Designing a minibinder against an L,D-transpeptidase

The target is an L,D-transpeptidase from Gammaproteobacteria, a member of an enzyme family known for cross-linking the bacterial cell wall.

Its sequence, which may cover just one domain: MNNTPEQILNTKDLTNKHGDSPDGKLIHVSVNLQQLALYAHDQLLQRWPVSTALNGIGNRNGSFKTPTGIHRIAEMIGDGTVPGTVFKGRVATDQCVDPDARPSATDEDLITSRILWLQGLEPGINQGGEVDSHQRYIYIHGTANEARIGEPVSQGCIRMTNTDVITLFEQVKPGTLVVIHA

The starting design, a 94-residue minibinder: EEERILEAAMREIRREVPGLSRGELREIRRLGRKSARKAVRVNEWQSFVKILYAFRRDLKRMGLKMSQIKKAYKYMRAALKEVFKLALARRAAQ

In silico complex, binder last:
């Protein structure tokens, strides 16, 4: 188990400040490690590699950076869809990518399989005005370019392999807290 | 009990997925049973999701239209998820 007492205390403190997280779940995203960890009741369940923004950490609209701070899942999109389903404007299309196939350069930005649409909870930091993660369409989502997972190559979102994002999606709900930091 | 859950899914697939031949339905049933046997043996969501991914890949190998794959996957996924959760609950009670 990679949990520490400080991590457990931080989870309790977060729920006290921002409301209960469903089923005791907490998502922790480390940009430096390019990793996403899922906790339940302060116990690490699973850890996955991710790809965050090429340009690094930043909360401003239009920066193409991954925002930091305390978020929650506002909406979950794609439940039950076939792995590899392509989304445009948060709507499933008829297109379905084969994640085992080498993606073309034009497919690198495709959003696939599942979308977890994030909402910032810290006014002036990731909520409101020019720093609103929700209005920036910051997602955790699947990607056509699974070979680059583990490297920061996105334009702000948190990318996962299709299998991994589906696995995460099955274990979380709207309202689940998501903490993003270095 | 797994067989009953799978046959309920097959009834839905037969009813709701147009254009499947008798041979295609038999193969979908076979693939579903194979997936269910694996699903009862795994303890983790990641492993279960890999079983679902393999099922989707097998449907594509059958040469089905994407519209048929989407619908067959939907009903079989629901059944396999129920099988997986029942198996987890059984082991937790032991």
């Amino acid at each position: 188990m990679n949990n520490t007492p400080e991590q457990i205390l931080n989870t309790k403190d977060l729920t006290n400040k921002h409301g209960d997280s469903p089923d005791g779940k907490l998502i922790h995203v480390s940009v430096n490690l390019q990793q996403l960890a899922l906790y339940a009741h302060d116990q690490l369940l699973q850890r996955w590699p991710v790809s965050t923004a090429l340009n690094g950490i930043g909360n401003r609209n239009g920066s193409f950076k991954t925002p930091t701070g305390i978020h929650r899942i506002a909406e979950m999109i794609g439940d039950g869809t076939v792995p590899g389903t392509v989304f445009k404007g948060r709507v499933a299309t008829d297109q379905c990518v084969d994640p085992d196939a080498r993606p073309s350069a034009t497919d690198e930005d495709l959003i696939t399989s599942r979308i977890l649409w994030l909402q910032g909870l810290e006014p002036g930091i990731n909520q409101g005005g020019e720093v609103d993660s929700h209005q920036r369409y910051i997602y955790i989502h699947g990607t056509a370019n699974e070979a680059r997972i583990g490297e920061p190559v996105s334009q702000g979102c948190i990318r996962m392999t299709n299998t991994d994002v589906i696995t995460l999606f099955e274990q979380v709900k709207p309202g689940t807290l998501v903490v993003i930091h270095a | 009990e797994e067989e009953r859950i799978l046959e309920a899914a097959m009834r839905e697939i037969r009813r709701e997925v147009p254009g499947l031949s008798r041979g295609e339905l038999r193969e979908i049933r076979r693939l579903g049973r194979k997936s269910a046997r694996k699903a009862v043996r795994v303890n983790e969501w990641q492993s279960f999701v890999k079983i679902l991914y393999a099922f989707r890949r097998d449907l594509k190998r059958m040469g089905l239209k994407m519209s048929q794959i989407k619908k067959a996957y939907k009903y079989m996924r629901a059944a396999l998820k129920e099988v997986f959760k029942l198996a987890l609950a059984r082991r937790a009670a032991q």

The site is rich in acidic residues. Target loops present Asp79, Asp94, Asp98 and Asp100 alongside the nonpolar Val82, Pro83, Cys96 and Pro99. A helix contributes Thr163, Asp164, Ile166, Thr167, Glu170 and Gln171, and the strand residues Gln46 and Trp48 extend the surface. The binder meets it with its third and fourth helices.

All structures and binding effects here are computed predictions, with no laboratory measurement behind them. Each variant is built on the running best and compared with it, and its substitutions carry forward only if it ranks higher.

Problem: Is the interaction with the target likely to be reinforced by E44D?

Solution: Yes, the prediction is for much stronger binding. Binder Glu44 lies in a loop just before helix 3, and neither it nor the shorter Asp44 keeps a lasting contact with the target, so the contacts do not explain the gain. Aspartate often stabilizes the start of a helix, which is one possibility. The E44D variant becomes the running best.

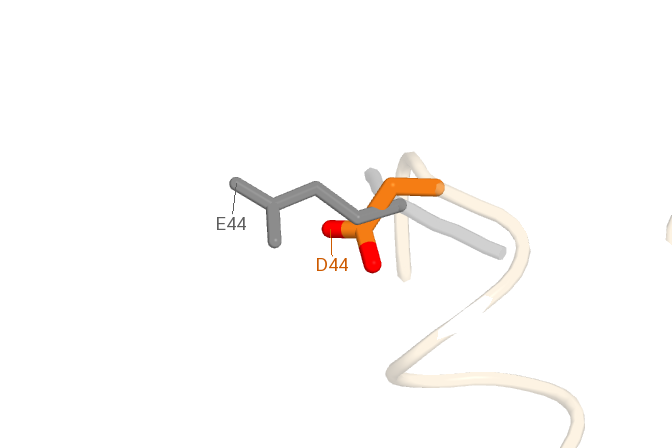
E44D, with the old side chain in gray and the new in orange; target residues, blue in other close-ups, are too distant to appear. Throughout, dashed lines are the polar contacts of just the one model drawn; the description keeps to bonds found in a majority of the models.

Problem: Would the M66H variant hurt the binder's grip on the target?

Solution: Yes, it is expected to weaken binding. Met66, on binder helix 4, rests against target Cys96. His66 instead hydrogen bonds to the backbone of target Asp94, and binder Arg56 loses its hydrogen bond to the backbone of target Pro83. The new bond apparently does not repay those losses.

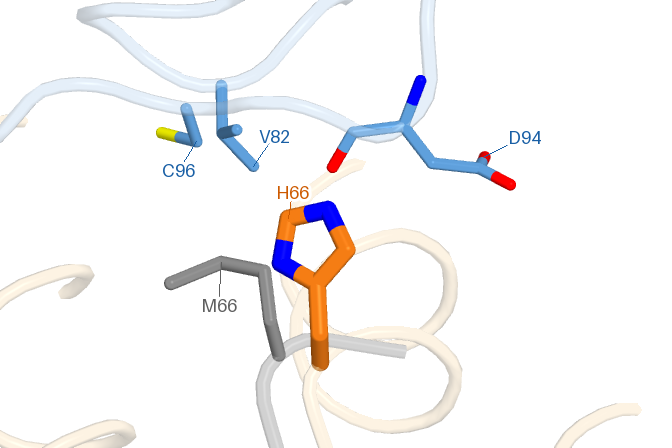
M66H beside target Val82, Asp94 and Cys96.

Problem: What happens to binding if we go with K70Y?

Solution: Predicted binding gets much weaker. Lys70, on binder helix 4, lies against target Val82 and hydrogen bonds to the backbones of Thr93 and Asp94. The tyrosine variant cannot be placed reliably on the target, so its contacts are unknown. A rigid ring may be unable to match lysine's flexible reach and charged tip.

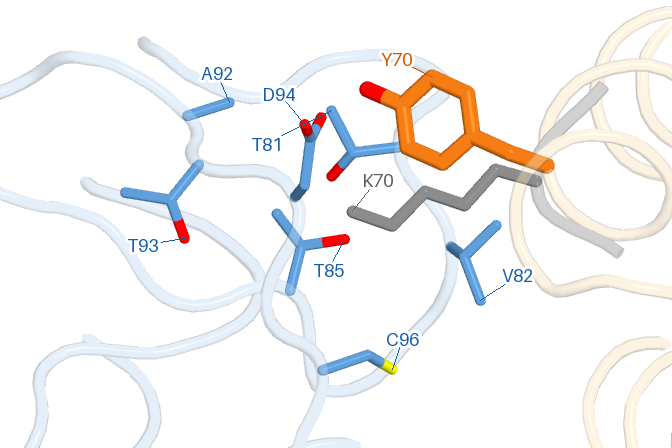
K70Y among target residues including Val82, Thr93 and Asp94.

Problem: If Q46L went into the binder, would the complex be more or less stable?

Solution: Far less stable, by prediction. The binder's Gln46, on helix 3, hydrogen bonds to the target's Gln46, Trp48 and Asp164 and touches Thr167. No dependable arrangement emerges for the variant, but leucine's side chain cannot form hydrogen bonds, a likely reason for the drop.

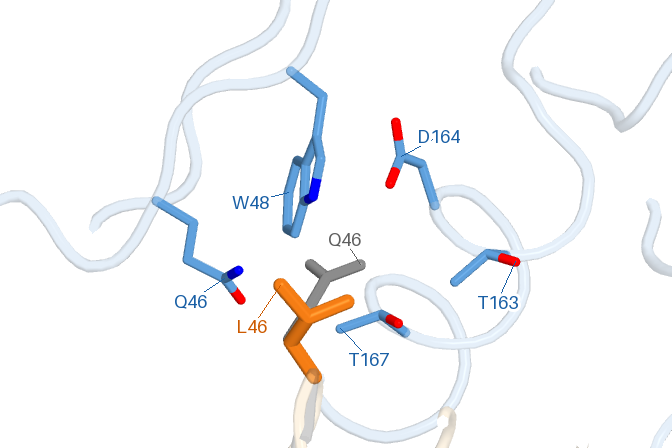
Binder substitution Q46L with target Gln46, Trp48, Asp164 and Thr167.

Problem: Is Y53Q likely to reinforce the interaction?

Solution: No, it is predicted to undermine it. In the running best, Tyr53 on helix 3 spans target Pro83, Pro99, Asn162 and Thr163. Gln53 keeps Pro83 and Thr163, adding a hydrogen bond to the latter, but lets go of the other two. Aromatic rings sit well against prolines, and that broad coverage seems worth more than the added bond.

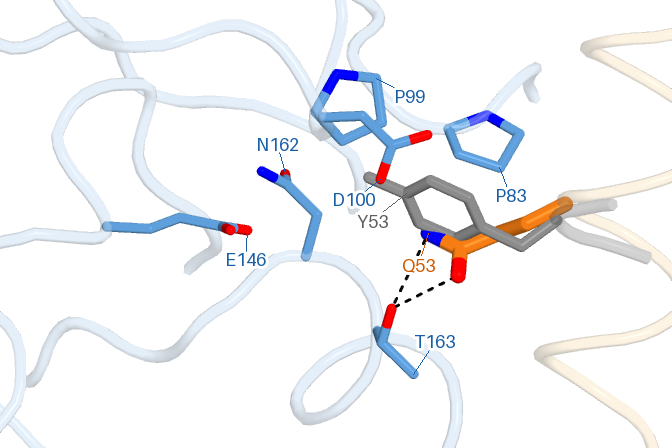
Y53Q near target Pro83, Pro99, Asn162 and Thr163.

Problem: Would Y73L+R77M loosen the binder's hold?

Solution: Yes, it would greatly weaken modelled binding. Both positions are on binder helix 4. Tyr73 covers target Thr81, Val82 and Pro83, whereas Leu73 reaches only Val82. Arg77 forms salt bridges with target Asp79 and Glu170 and touches Gly80, whereas Met77 simply leans on Pro83. Binder Arg56 also stops packing against target Val82 and Pro83. With so much changing together, neither substitution can be blamed alone.

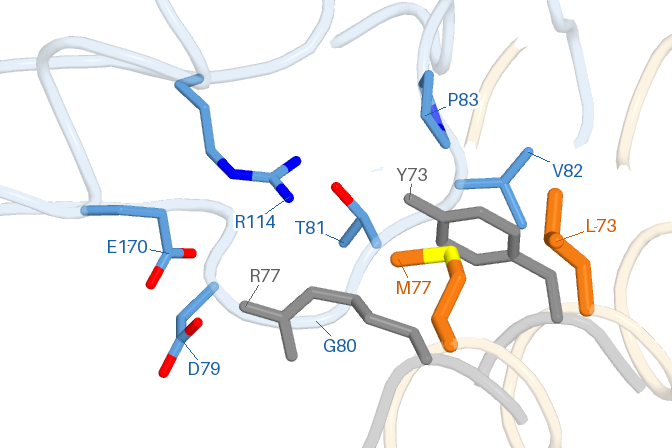
Y73L+R77M with the target loop from Asp79 to Pro83, plus Arg114 and Glu170.

Problem: What happens to binding with M66K+Y75I?

Solution: It is computed to fall sharply. On binder helix 4, Met66 touches target Cys96, while Tyr75 has no consistent partner on the target. How the variant would sit is uncertain. A charge beside Cys96 could be unfavorable, or replacing Tyr75 could disturb the binder itself, and this pair cannot distinguish the two.

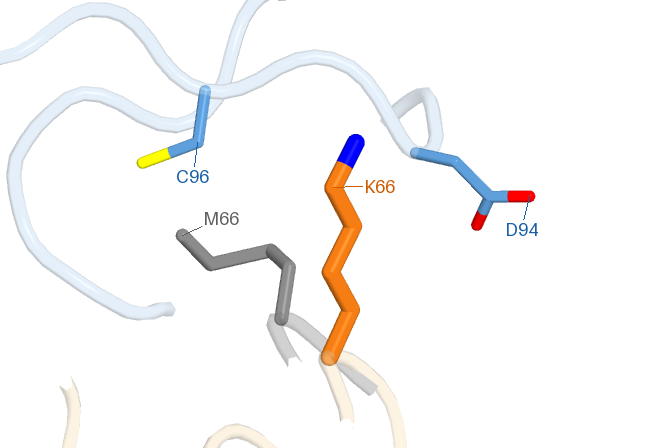
The M66K part of M66K+Y75I, beside target Asp94 and Cys96.

Problem: With K81H in the binder, would the complex be more or less stable?

Solution: Much less stable, according to the prediction. Lys81, on binder helix 4, makes a salt bridge with target Glu170, and His81 offers that residue only a hydrogen bond. Histidine is shorter and mostly uncharged at neutral pH, which suggests that a full positive charge matters here.

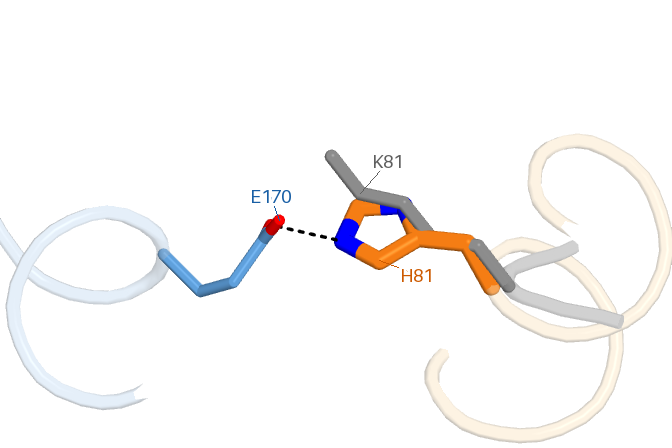
K81H next to target Glu170.

Problem: Is the interaction likely to be reinforced by W45N+R77K?

Solution: No, it is expected to be badly undermined. Trp45, on binder helix 3, lies across target Glu170 and Gln171, and binder Arg77 pairs with target Asp79 and Glu170. The variant yields no trustworthy bound structure. Lysine preserves the charge while asparagine gives up a large ring, so the loss of tryptophan is a plausible cause, though it is never tested alone.

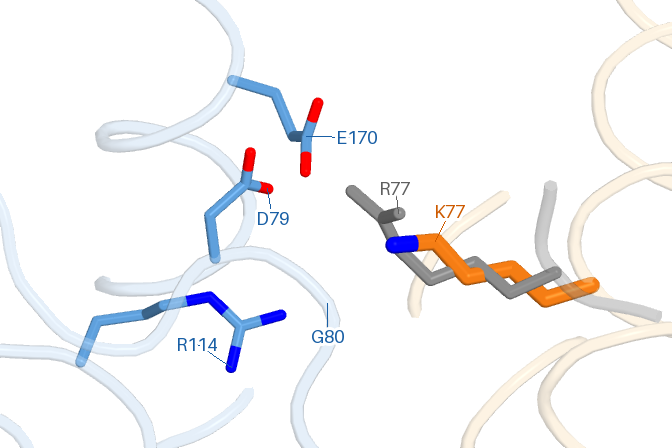
The R77K part of W45N+R77K, with target Asp79, Gly80, Arg114 and Glu170.

Problem: Would the N43S+M66K variant hurt the binder's grip?

Solution: Yes, predicted binding would suffer heavily. Asn43 sits in a binder loop without a persistent target contact, and Met66 lies against target Cys96. The variant's placement is too doubtful to read contacts from. Both pairs containing M66K fare poorly, which casts suspicion on the lysine without isolating it.

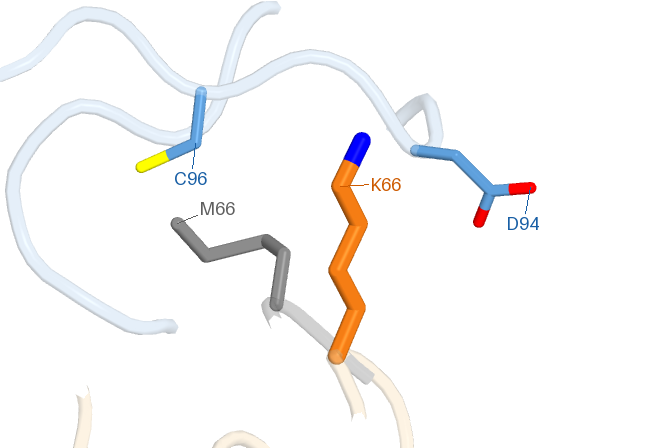
The M66K part of N43S+M66K, near target Asp94 and Cys96.

Problem: What happens to binding if we choose Q46R?

Solution: It gets far weaker in the prediction. The binder's Gln46 bonds to target Gln46, Trp48 and Asp164, and with arginine there is no reliable picture of the complex. Although arginine could in principle pair with Asp164, it is longer and its side chain cannot accept hydrogen bonds. Taken with Q46L, this suggests a need for glutamine's size and its ability both to donate and to accept.

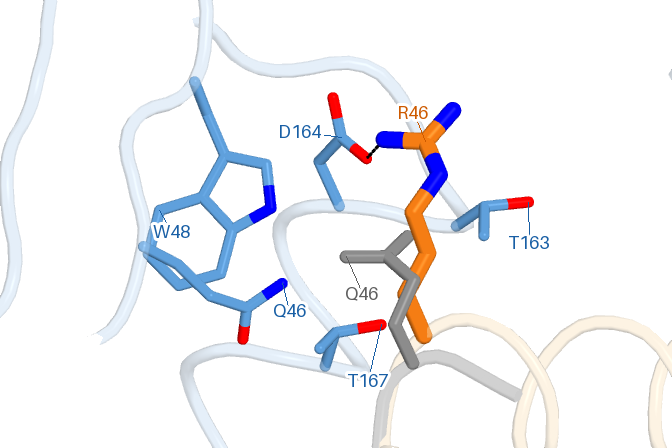
Binder substitution Q46R facing target Gln46, Trp48 and Asp164.

Problem: If V49Q went into the binder, would the complex gain or lose stability?

Solution: It is predicted to lose a great deal. Val49, on binder helix 3, nestles against Thr163, Ile166 and Thr167 of the target helix. The contacts of Gln49 cannot be assigned with confidence, but a longer, polar side chain probably fits poorly where a compact, nonpolar one sat.

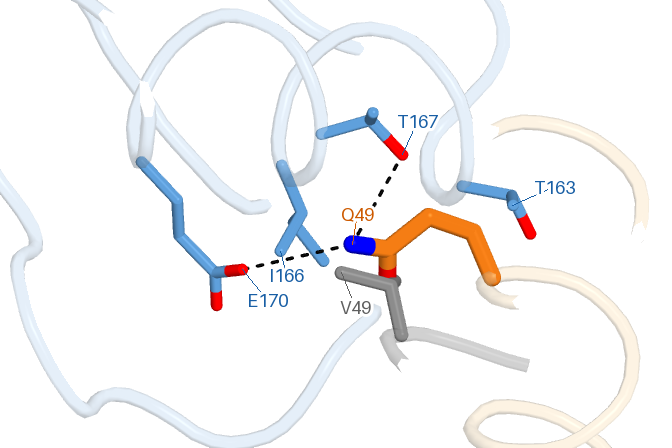
V49Q against target Thr163, Ile166, Thr167 and Glu170.

Problem: Is K60A+R77K likely to strengthen the interaction?

Solution: No, the computed interaction is much weaker. Ala60, on binder helix 3, gives up the salt bridge from Lys60 to target Asp98. Binder Lys77 retains arginine's bridges to target Asp79 and Glu170 and remains near the like-charged Arg114, but no longer touches Gly80. The lost bridge may matter, although R77K has now appeared in two poor variants and could share the blame.

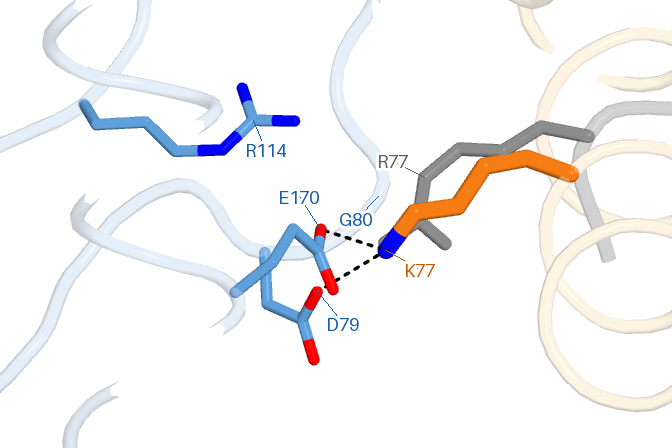
The R77K part of K60A+R77K, among target Asp79, Gly80, Arg114 and Glu170.

Problem: Would V49T hurt the binder's hold on the target?

Solution: Yes, it is expected to weaken binding severely. Threonine is close to valine in shape, with a hydroxyl replacing a methyl. Binder Thr49 still touches target Thr163 and Ile166, but exchanges valine's packing against Thr167 for a hydrogen bond. That bond may not cover the cost of taking a hydroxyl out of water.

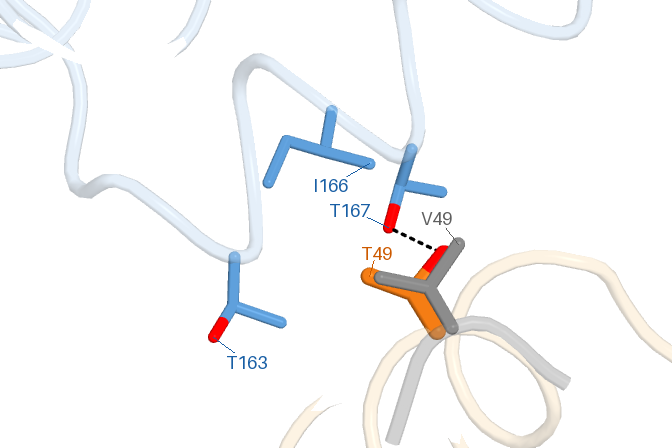
V49T alongside target Thr163, Ile166 and Thr167.

Problem: What happens to binding if we go with R57V+R77S?

Solution: Predicted binding improves. In the running best, Arg57 on helix 3 only grazes target Asp100, whereas Val57 settles against Pro99. On binder helix 4, Ser77 has no regular target contact, so arginine's salt bridges go, as does its positive charge near target Arg114. Binder Lys81 picks up a bridge to target Asp79 and packs against Glu170. New packing, less repulsion and this handover may all help, though neither substitution can take the credit alone. Both join E44D in the running best.

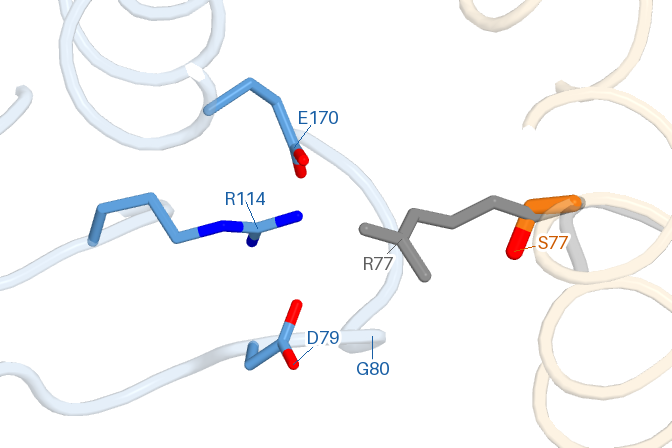
The R77S part of R57V+R77S, with target Asp79, Gly80, Arg114 and Glu170.

Problem: If R56Y went into the binder, would the complex be more or less stable?

Solution: More stable, as modelled. Arg56, on binder helix 3, now touches target Val82, Pro83 and Pro99, and Tyr56 keeps the first two. Binder Lys70 gains a hydrogen bond to the backbone of target Asp94, while binder Tyr53 leaves target Asn162 and Thr163. The contact changes are mixed, but an aromatic ring plausibly suits this nonpolar patch better than a charged group. R56Y is carried forward.

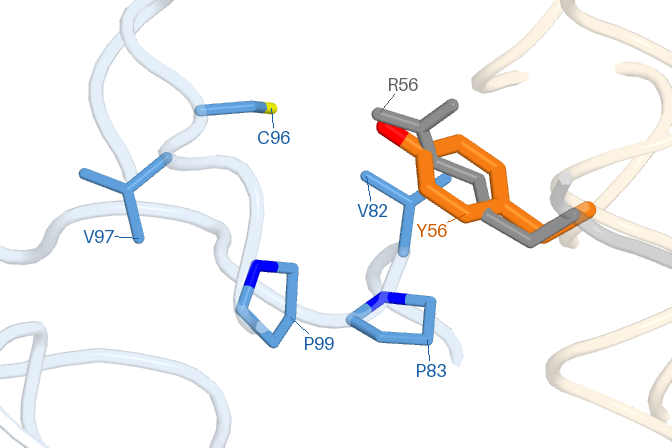
R56Y near target Val82, Pro83 and Pro99.

Problem: Is the interaction likely to be reinforced by V49E?

Solution: No, the prediction has it undermined. Binder Glu49 keeps valine's contacts with target Ile166 and Thr167, loses Thr163, and brings a negative charge close to Glu170. Binder Lys70 also loses a salt bridge to target Asp94. Repulsion may contribute, though the neutral replacements suggest that polarity itself is unwelcome here.

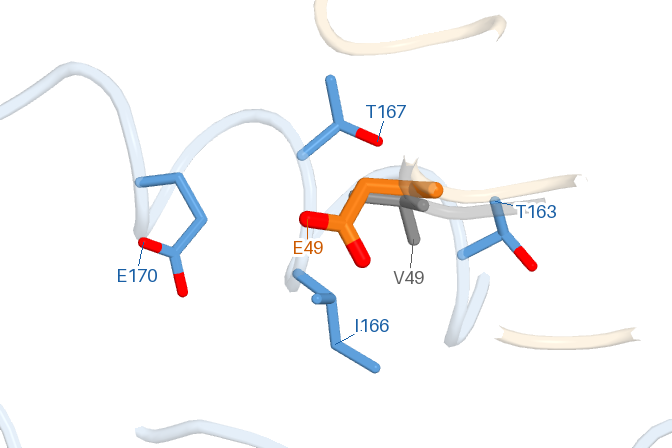
V49E beside target Thr163, Ile166, Thr167 and Glu170.

The best design overall is E44D+R56Y+R57V+R77S. It ranks far above the start in predicted binding, and its interface is modelled with confidence.

Its sequence: EEERILEAAMREIRREVPGLSRGELREIRRLGRKSARKAVRVNDWQSFVKILYAFYVDLKRMGLKMSQIKKAYKYMSAALKEVFKLALARRAAQ

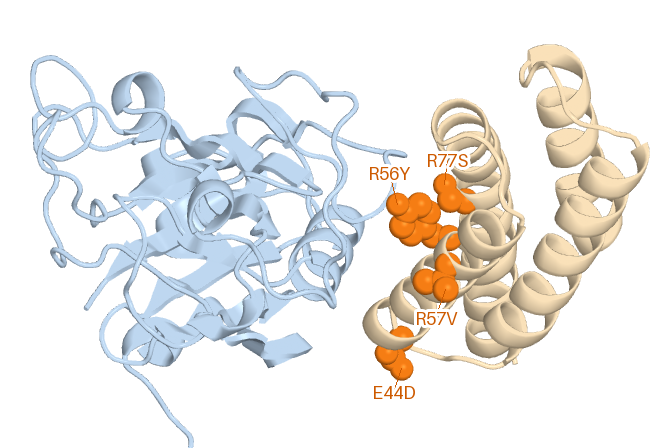
The final complex, with the target in pale blue, the binder in pale orange and the side chains of E44D+R56Y+R57V+R77S as orange spheres.

The predictions favor a binder that covers the target's Val82, Pro83 and Pro99 with aromatic rings, here Tyr53, Tyr56 and Tyr73. Against the target helix they favor the small, nonpolar Val49, with the broad Trp45 nearby. Polar contacts appear to need a close match: the binder's Gln46 bonds to target Gln46, Trp48 and Asp164, its Lys70 reaches target Asp94, and its Lys81 bridges target Asp79 and Glu170. Binder Asp44 is favored despite making no lasting contact, and Val57 and Ser77 are favored as a pair, though neither is among the final design's contacts.

The binder changes to avoid, on these predictions, are polar side chains at 49, leucine or arginine at 46, glutamine at 53, tyrosine at 70, histidine at 66 or 81, and probably lysine at 66. Acidic as the site is, positive charge seems to help only where it is well placed, and a new hydrogen bond is a poor trade when it costs good nonpolar packing.